# Side-chain requirements for a nanobody against an NlpC/P60 domain-containing protein

The target is an NlpC/P60 domain-containing protein from Bacillaceae.

Target sequence: MGGSTPAAFGGSGYLNYVFNNVGISIPRTISSIWNATKPVSTPQVGDIVFFNTSSGPSHAGIYLGNNQFIHSGSSTGVTISDMNVSSWTTRYIGARTAL

Starting nanobody, numbered sequentially and not by an antibody scheme: EVQLVESGGGLVQAGGSLGLSCSASGLTFSESVFGWYRQAPGKQREFVARILSSGTTNYADTVKGRFTISRDNAKNTVYLQMNSLKPEDTAVYYCSSIDSNGRSYWGQGTLVTVSS

In silico complex, binder last:
């Protein structure tokens, strides 16, 4: 679990920062966010997209439309990535809504 | 307890077809994500295919157009239909799942050998 401030973010910390700014409380870990959200078949802007980077739901970002998502990596910081890149496509395990 | 049991592995000639099955118990099948991975001798385990609880599928580039993953919620079974098999498809194939709580499970694997 990473930090929750703009200065530095871990993966789930960025999600918490974004959702808290719009008044939505979510759990602090990727796996608990998965457990607390509802699945959607097709991601919509603002939905959370999840990836299996280690074991189960272990990385996530916010869907921006057009197969793009914004997320925080431990070494890259906050960045936008394309779900159609094979490294992300092969790890994608679903989209979920916090609403 | 969650159990994933693969079956259907065997020896097949290049260009041939083989269907794998994965019987799942101990989880809420319709809410679970299922996938197939494979591990060839001396190589890392690699992703093959995934089917989400929604029915959405994703495939590794190396198998697109040749392999089809499907699920039967009534039988609690996941399938991998493998067509146009190549020697490089030789591997132990593992069924995997992520349940509704985000927990991951693995089967014991089934060996597929593709001879030229």
């Amino acid at each position: 679990m990473g930090g929750s401030t703009p200065a530095a973010f871990g993966g789930s910390g960025y999600l918490n920062y974004v959702f808290n700014n719009v008044g939505i409380s979510i759990p602090r870990t990727i796996s608990s966010i998965w457990n607390a959200t509802k699945p959607v078949s097709t991601p919509q802007v603002g939905d959370i997209v999840f990836f299996n980077t280690s074991s189960g739901p272990s990385h996530a970002g916010i869907y921006l439309g057009n197969n793009q998502f914004i997320h925080s990596g431990s070494s890259t910081g906050v960045t936008i990535s394309d779900m159609n890149v094979s490294s992300w496509t092969t790890r994608y395990i679903g989209a979920r809504t916090a609403l | 307890e969650v159990q994933l049991v693969e079956s259907g592995g065997g020896l097949v000639q290049a260009g041939g077809s083989l269907g794998l099955s994965c019987s799942a118990s101990g989880l809420t099948f319709s809410e679970s994500v299922f996938g197939w991975y494979r591990q060839a001798p001396g190589k890392q385990r690699e992703f093959v295919a995934r089917i989400l609880s929604s029915g959405t599928t994703n495939y590794a580039d190396t198998v697109k157009g040749r392999f089809t993953i499907s699920r039967d919620n009534a039988k609690n079974t996941v399938y991998l239909q493998m067509n146009s098999l190549k020697p490089e498809d030789t591997a132990v194939y593992y069924c995997s799942s992520i349940d509704s709580n985000g927990r991951s499970y693995w089967g014991q694997g089934t060996l597929v050998t593709v001879s030229s």

Every structure and every effect on binding described here is a prediction model's presumably reasonable estimate, and none has been measured.

## 1. S104→R

The S104→R variant looks, in prediction, like a far worse binder than the starting design, which remains the incumbent (the best design so far). In CDR3, binder S104 hydrogen-bonds to the backbone of G56 in a target loop. With arginine, the nanobody cannot be placed reliably on the target. The bulky, positively charged guanidinium group may be a poor match for this loop.

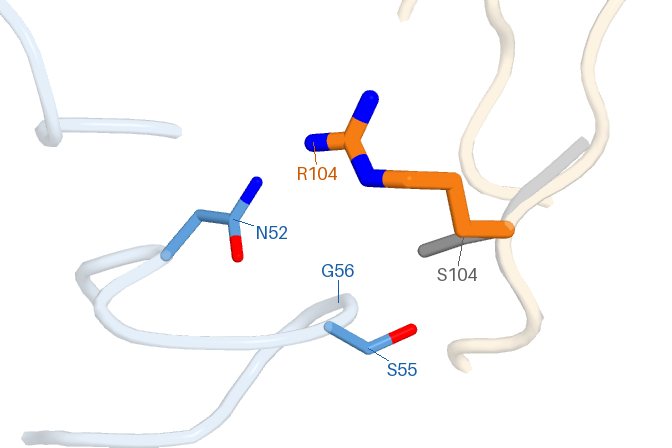
Binder S104→R, with the old side chain in gray, the new one in orange, and target N52, S55 and G56 in blue. Dashes in these pictures mark polar contacts in a single prediction; the text counts only contacts that most of the models share.

## 2. I98→W

I98→W in the binder is expected to give far poorer binding than the incumbent and is discarded. This CDR3 isoleucine rests against target loop residues G56 and P57 and strand residue I93. Tryptophan leaves the binding mode uncertain, perhaps because its rigid indole cannot fit a space suited to a compact, branched side chain.

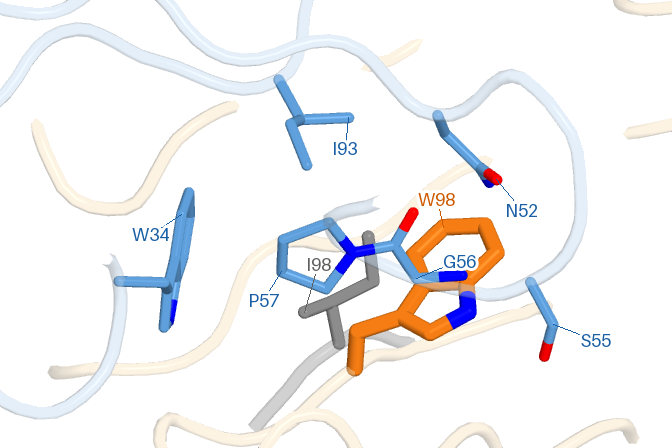
Binder I98→W, laid onto the earlier design's pose, with target W34, N52, S55, G56, P57 and I93.

## 3. S104→Y

Applied to this binder, S104→Y is predicted to be strongly detrimental to binding, so serine stays. Tyrosine retains a hydroxyl but carries it on a large ring, probably too far out to reproduce the serine's bond to target G56. No dependable complex is available to check this inference.

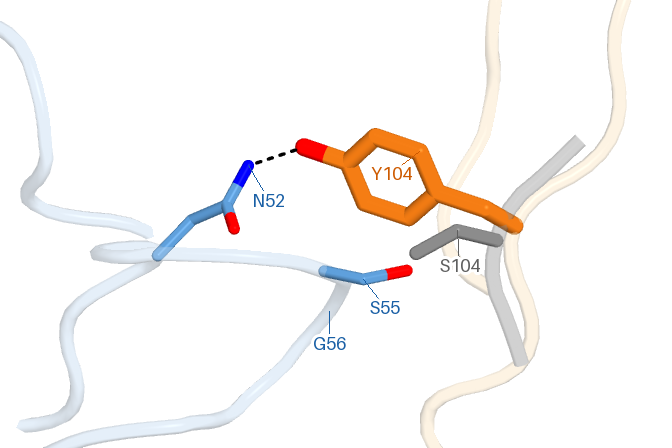
Binder S104→Y beside target N52, S55 and G56.

## 4. N58→I

The N58→I variant, as modelled, looks like a better binder than the incumbent and replaces it. The CDR2 asparagine only grazes target T89, in a helix, and Y92, in a loop, whereas isoleucine sits against both. A branched hydrocarbon suits a threonine methyl group and a tyrosine ring, and it is less costly to remove from water than an amide, which plausibly explains the gain.

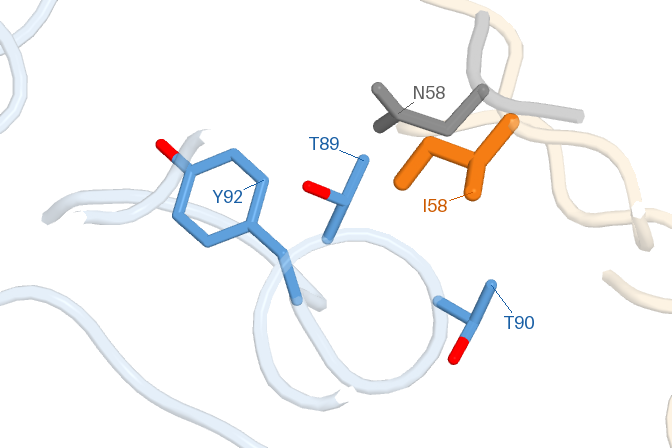
Binder N58→I beside target T89, T90 and Y92.

## 5. I58→D

I58→D in the binder yields far poorer predicted binding than the incumbent, and I58 is retained. The isoleucine's contacts with target T89 and Y92 give way to an uncertain binding mode. Aspartate presumably removes useful nonpolar surface while placing a strongly hydrated charge against these residues.

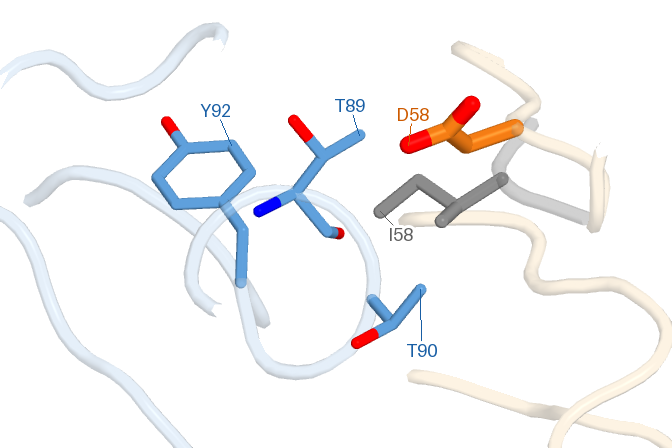
Binder I58→D beside target T89, T90 and Y92.

## 6. V33→F

Applied to the incumbent, V33→F is predicted to be highly detrimental to binding and is not kept. Binder V33, in CDR1, lies against W34 of a target helix. Although phenylalanine could in principle stack with tryptophan, the variant has no reliable placement, suggesting that a ring needs more room than this position offers.

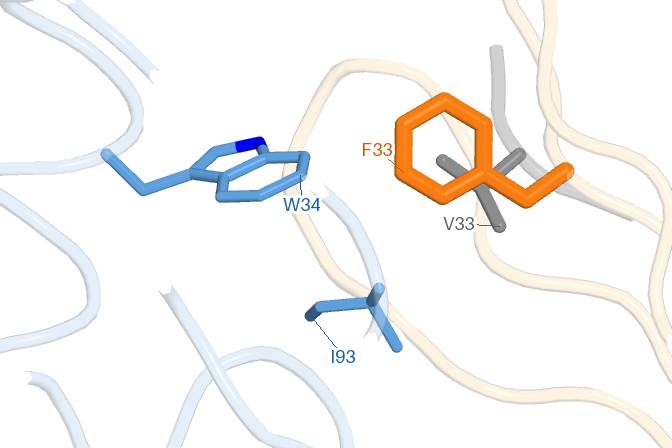
Binder V33→F beside target W34 and I93.

## 7. L52→F

The L52→F variant looks like a far worse binder than the incumbent in the prediction, so leucine remains. Binder L52, in CDR2, contacts target Y92 and I93, while the phenylalanine variant gives no trustworthy complex. Both side chains are hydrophobic, so the difficulty probably lies in the ring's size or flat shape.

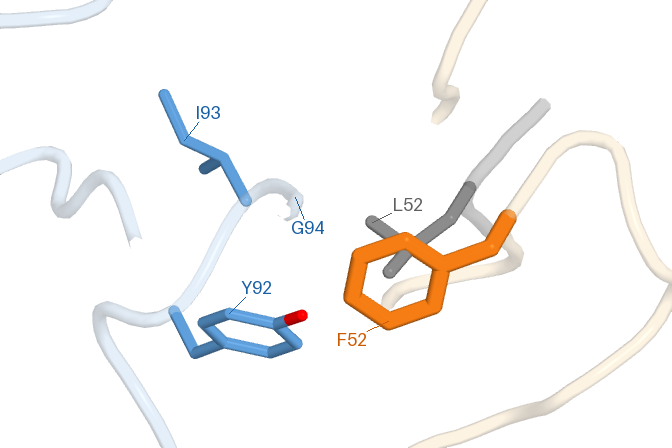
Binder L52→F beside target Y92, I93 and G94.

## 8. S104→E

S104→E in the binder is expected to give better binding than the incumbent and is carried forward with I58. Glutamate preserves the serine's hydrogen bond to the backbone of target G56, adds hydrogen bonds to target N52 and S55, and lies along S55 and G56. Its flexible stem appears to bring a carboxylate within reach of the loop's donors. Taken with arginine and tyrosine, this suggests that the loop favors a well-placed acceptor and that length alone is insufficient.

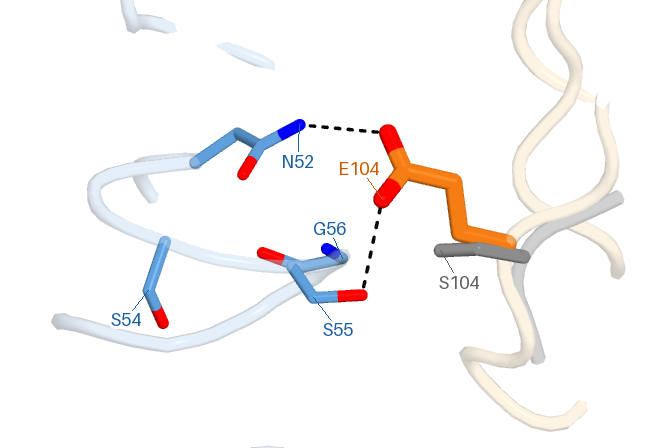
Binder S104→E beside target N52, S54, S55 and G56.

## 9. R50→V

Applied to this binder, R50→V is predicted to be severely detrimental to binding, and the incumbent stands. Binder R50, in CDR2, hydrogen-bonds to the backbone of target T90 and Y92 and leans on I93. Valine is short and has no side-chain donor. Losing those bonds is a likely reason why the variant cannot be positioned with confidence.

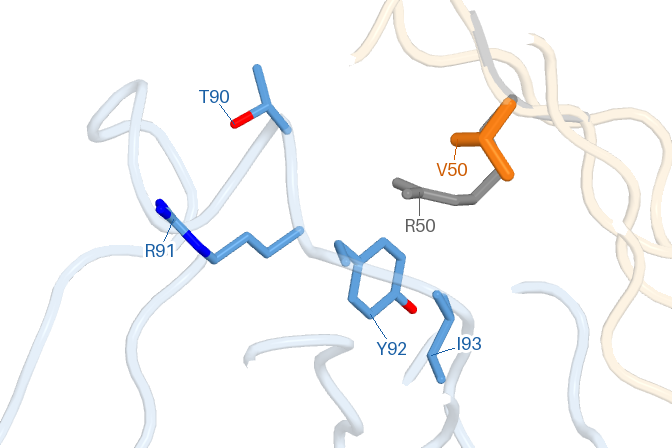
Binder R50→V, laid onto the earlier design's pose, with target T90, R91, Y92 and I93.

## 10. G102→K

The G102→K variant is computed to be a far worse binder than the incumbent and is set aside. Binder G102, in CDR3, makes only glancing contact with target W34, G56 and P57, yet lysine leaves the whole complex in doubt. A side chain here may crowd its neighbors or disfavor a backbone conformation that glycine permits.

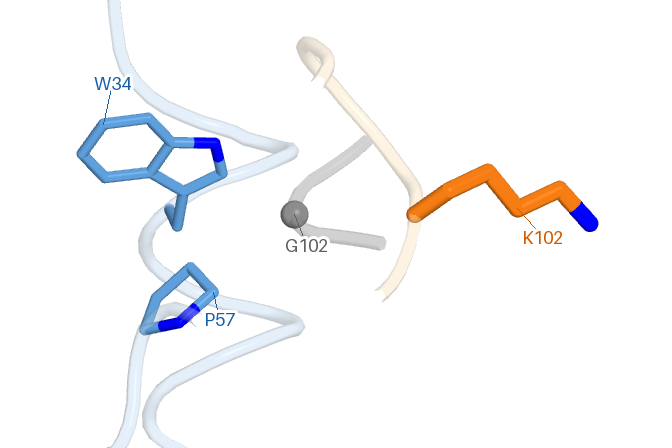
Binder G102→K beside target W34 and P57.

## 11. R50→W

R50→W in the binder is likely, by the prediction, to bind far more poorly than the incumbent, so arginine stays. No credible arrangement emerges with tryptophan. The indole supplies bulk and a ring NH, but presumably cannot reach the backbone of both target T90 and Y92 as the flexible arginine does.

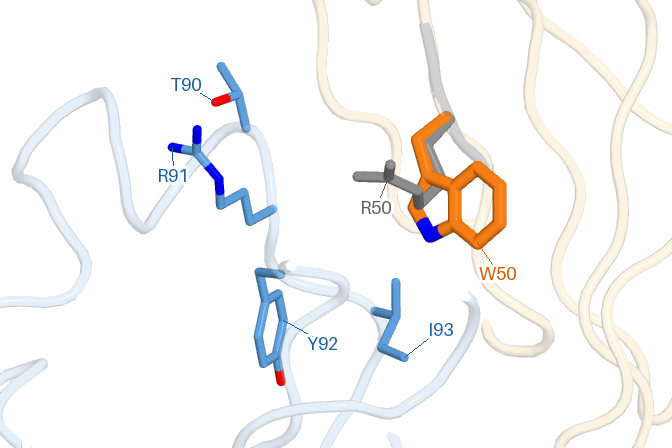
Binder R50→W, laid onto the earlier design's pose, with target T90, R91, Y92 and I93.

## 12. L52→F in the E104 background

Applied to an incumbent that now carries E104, L52→F is predicted to be detrimental to binding and is again dropped. This time the complex can be interpreted, and phenylalanine contacts target Y92 and I93 as leucine does. However, binder V33, S54 and I58 lose their respective contacts with target W34, S41 and Y92. The ring seems to be accommodated only at the expense of the surrounding fit.

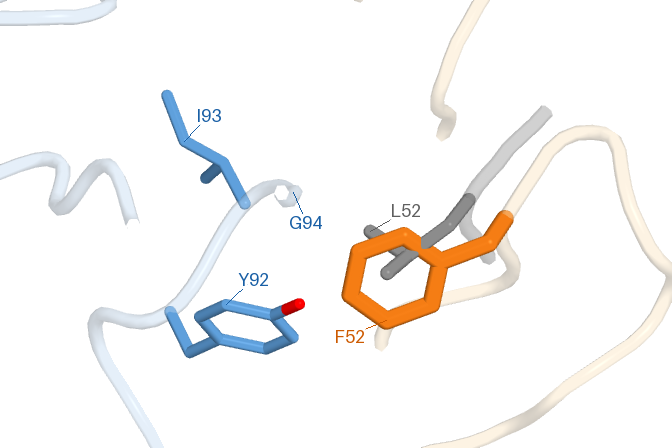
Binder L52→F with target Y92, I93 and G94.

## 13. S54→H

The modelled S54→H variant looks like neither a better nor a worse binder than the incumbent, which keeps its serine. Either side chain at this CDR2 position touches S41 in a target loop. The larger imidazole finds no additional partner, consistent with a site that has spare room but offers little for filling it.

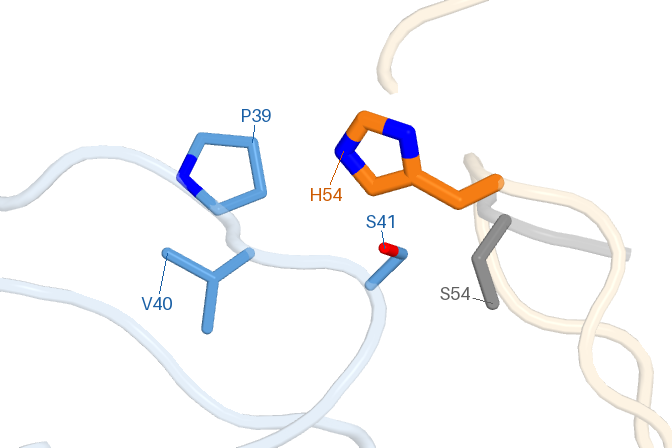
Binder S54→H beside target P39, V40 and S41.

## 14. G102→W

G102→W in the binder gives far poorer computed binding than the incumbent and is rejected. Where glycine hardly meets the target, tryptophan contacts target I30, S31, W34, F50, P57 and I93 and hydrogen-bonds to the P57 backbone. Binder E104 also gains contact with P57. Meanwhile, binder V33 and I98 both lose target W34, and I98 loses G56 as well. The indole apparently displaces packing that is worth more than its own extensive contacts.

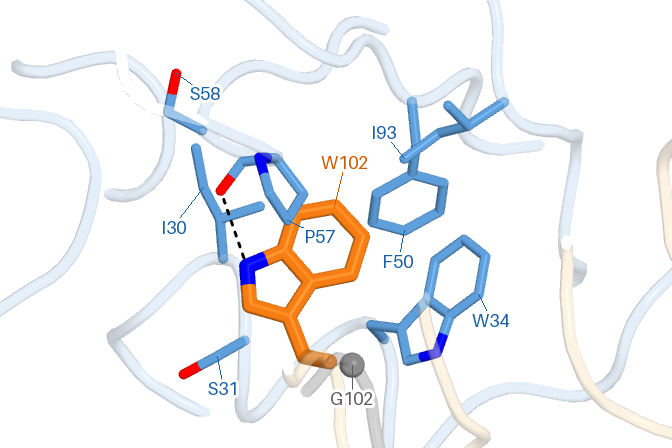
Binder G102→W among target I30, S31, W34, F50, P57, S58 and I93.

## 15. L52→R

Applied to this binder, L52→R is predicted to be very detrimental to binding, leaving the incumbent unchanged. Leucine's packing against target Y92 and I93 is exchanged for an ill-defined binding mode. A long, charged side chain probably suits this nonpolar patch poorly, and together with phenylalanine it points to a preference for a medium-sized aliphatic residue.

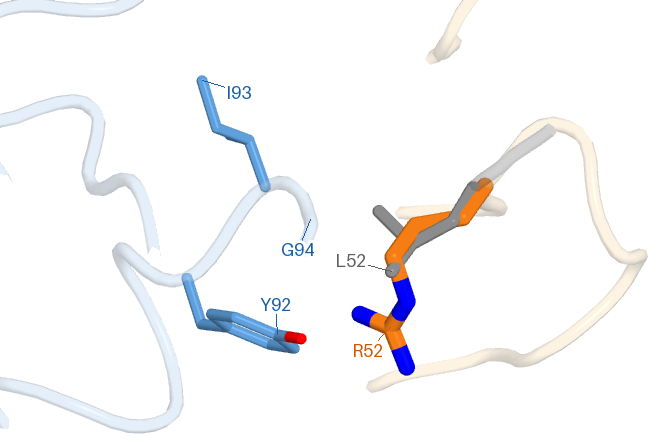
Binder L52→R beside target Y92, I93 and G94.

## 16. R50→S

The R50→S variant looks, in prediction, like a worse binder than the incumbent and is not adopted. Serine makes no consistent target contact, forfeiting the bonds to the T90 and Y92 backbone and the packing against I93. Binder V33 gains target I93 and binder I98 gains target N52, but both lose target W34, as does the backbone hydrogen bond from binder D99. Arginine may therefore help to orient the whole interface. The contacts do not explain why serine costs less than valine.

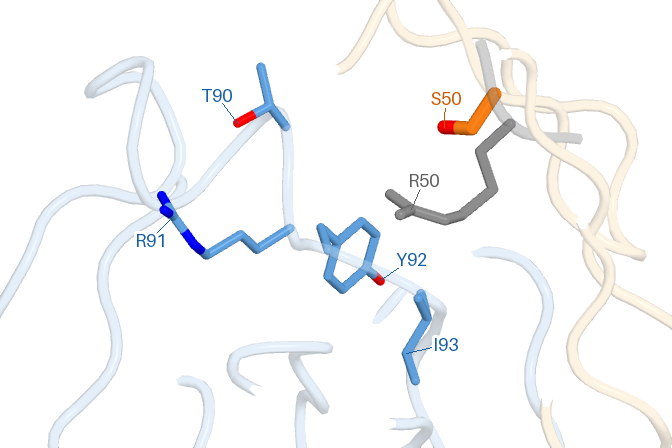
Binder R50→S beside target T90, R91, Y92 and I93.

## 17. G102→M

G102→M in the binder is expected to give far poorer binding than the incumbent, so glycine is kept. Methionine lies against target I30, S31, W34, F50 and P57, and binder I98 picks up target N52. The losses match those seen with tryptophan: binder V33 separates from target W34, and I98 from W34 and G56. Even a flexible hydrophobic side chain here seems to compete with the binder's existing contacts.

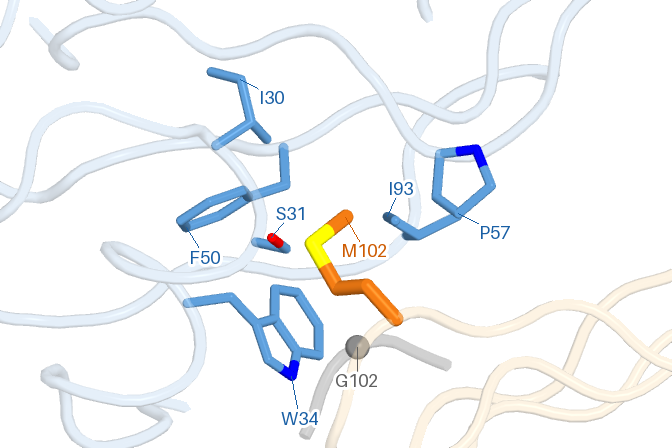
Binder G102→M among target I30, S31, W34, F50, P57 and I93.

## 18. I98→W in the I58 + E104 background

Applied to the present incumbent, I98→W is predicted to be strongly detrimental to binding and is discarded. Isoleucine here contacts target W34 as well as G56, P57 and I93, while tryptophan again prevents a reliable placement. The mutations at binder positions 58 and 104 do not rescue it, supporting the idea of a local size limit.

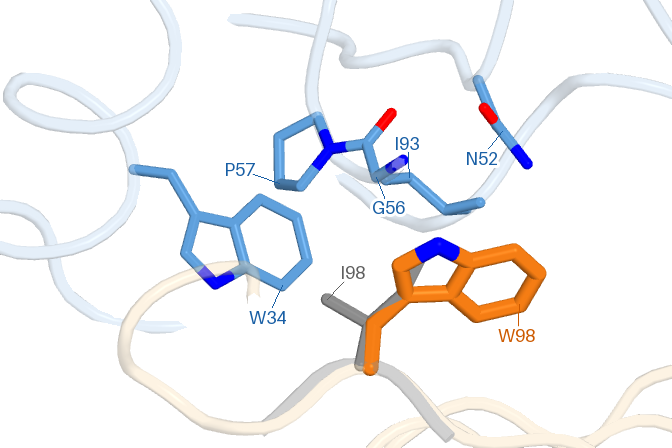
Binder I98→W among target W34, N52, G56, P57 and I93.

## 19. S53→Y

The S53→Y variant, as modelled, looks like a better binder than the incumbent and takes its place. The CDR2 serine only brushes P39 in a target loop. Tyrosine settles against both P39 and target W34 and hydrogen-bonds to the backbone of target strand residue A95. Its ring complements proline and tryptophan surfaces, and its hydroxyl reaches farther than serine's. Both features may contribute, although no variant separates them.

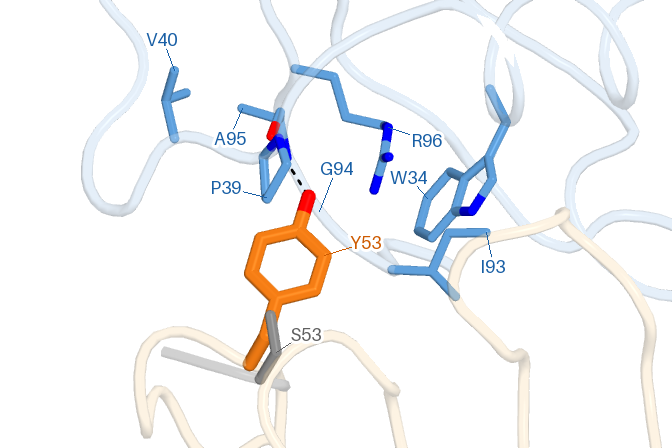
Binder S53→Y among target W34, P39, V40, I93, G94, A95 and R96.

## The final design and what the predictions favor

The best design overall is S53→Y + N58→I + S104→E. It is predicted to bind far better than the starting nanobody, and its interface is modelled with confidence.

Final sequence: EVQLVESGGGLVQAGGSLGLSCSASGLTFSESVFGWYRQAPGKQREFVARILYSGTTIYADTVKGRFTISRDNAKNTVYLQMNSLKPEDTAVYYCSSIDSNGREYWGQGTLVTVSS

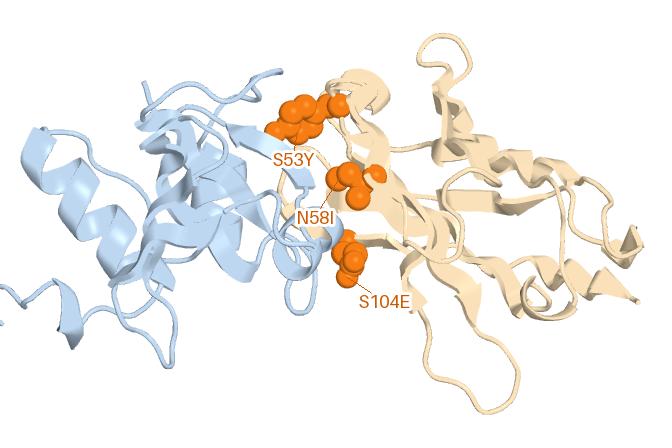
The whole final complex, with the target in pale blue, the binder in pale orange, and the side chains that differ from the start as orange spheres.

Along target residues T89 to I93, the predictions favor hydrogen bonds to the backbone flanked by nonpolar packing. Binder R50 supplies the bonds, and valine, tryptophan and serine all lower predicted binding in its place. Around it, binder L52 covers target Y92 and I93, I58 meets Y92, and the untested framework residue F47 rests on T90. Medium-sized aliphatic side chains are preferred at binder positions 52 and 58, while phenylalanine or arginine at 52 and aspartate at 58 are disfavored.

Around target W34 and P57, the predictions favor compact residues, namely binder V33 and I98, with glycine at 102. The backbone of binder D99 and S100 also hydrogen-bonds to target W34, and binder N101 touches target N35. Larger side chains are favored at two positions that begin as serine: tyrosine at 53 reaches target W34, P39 and the A95 backbone, and glutamate at 104 bonds to target N52 and S55. Binder position 54 accepts serine or histidine about equally.

The predictions argue against aromatic bulk at binder positions 33 and 98, arginine or tyrosine at 104, and long or bulky side chains at 102. On this surface, they favor added contacts that match the local chemistry and leave the R50 bonds and the packing around target W34 intact.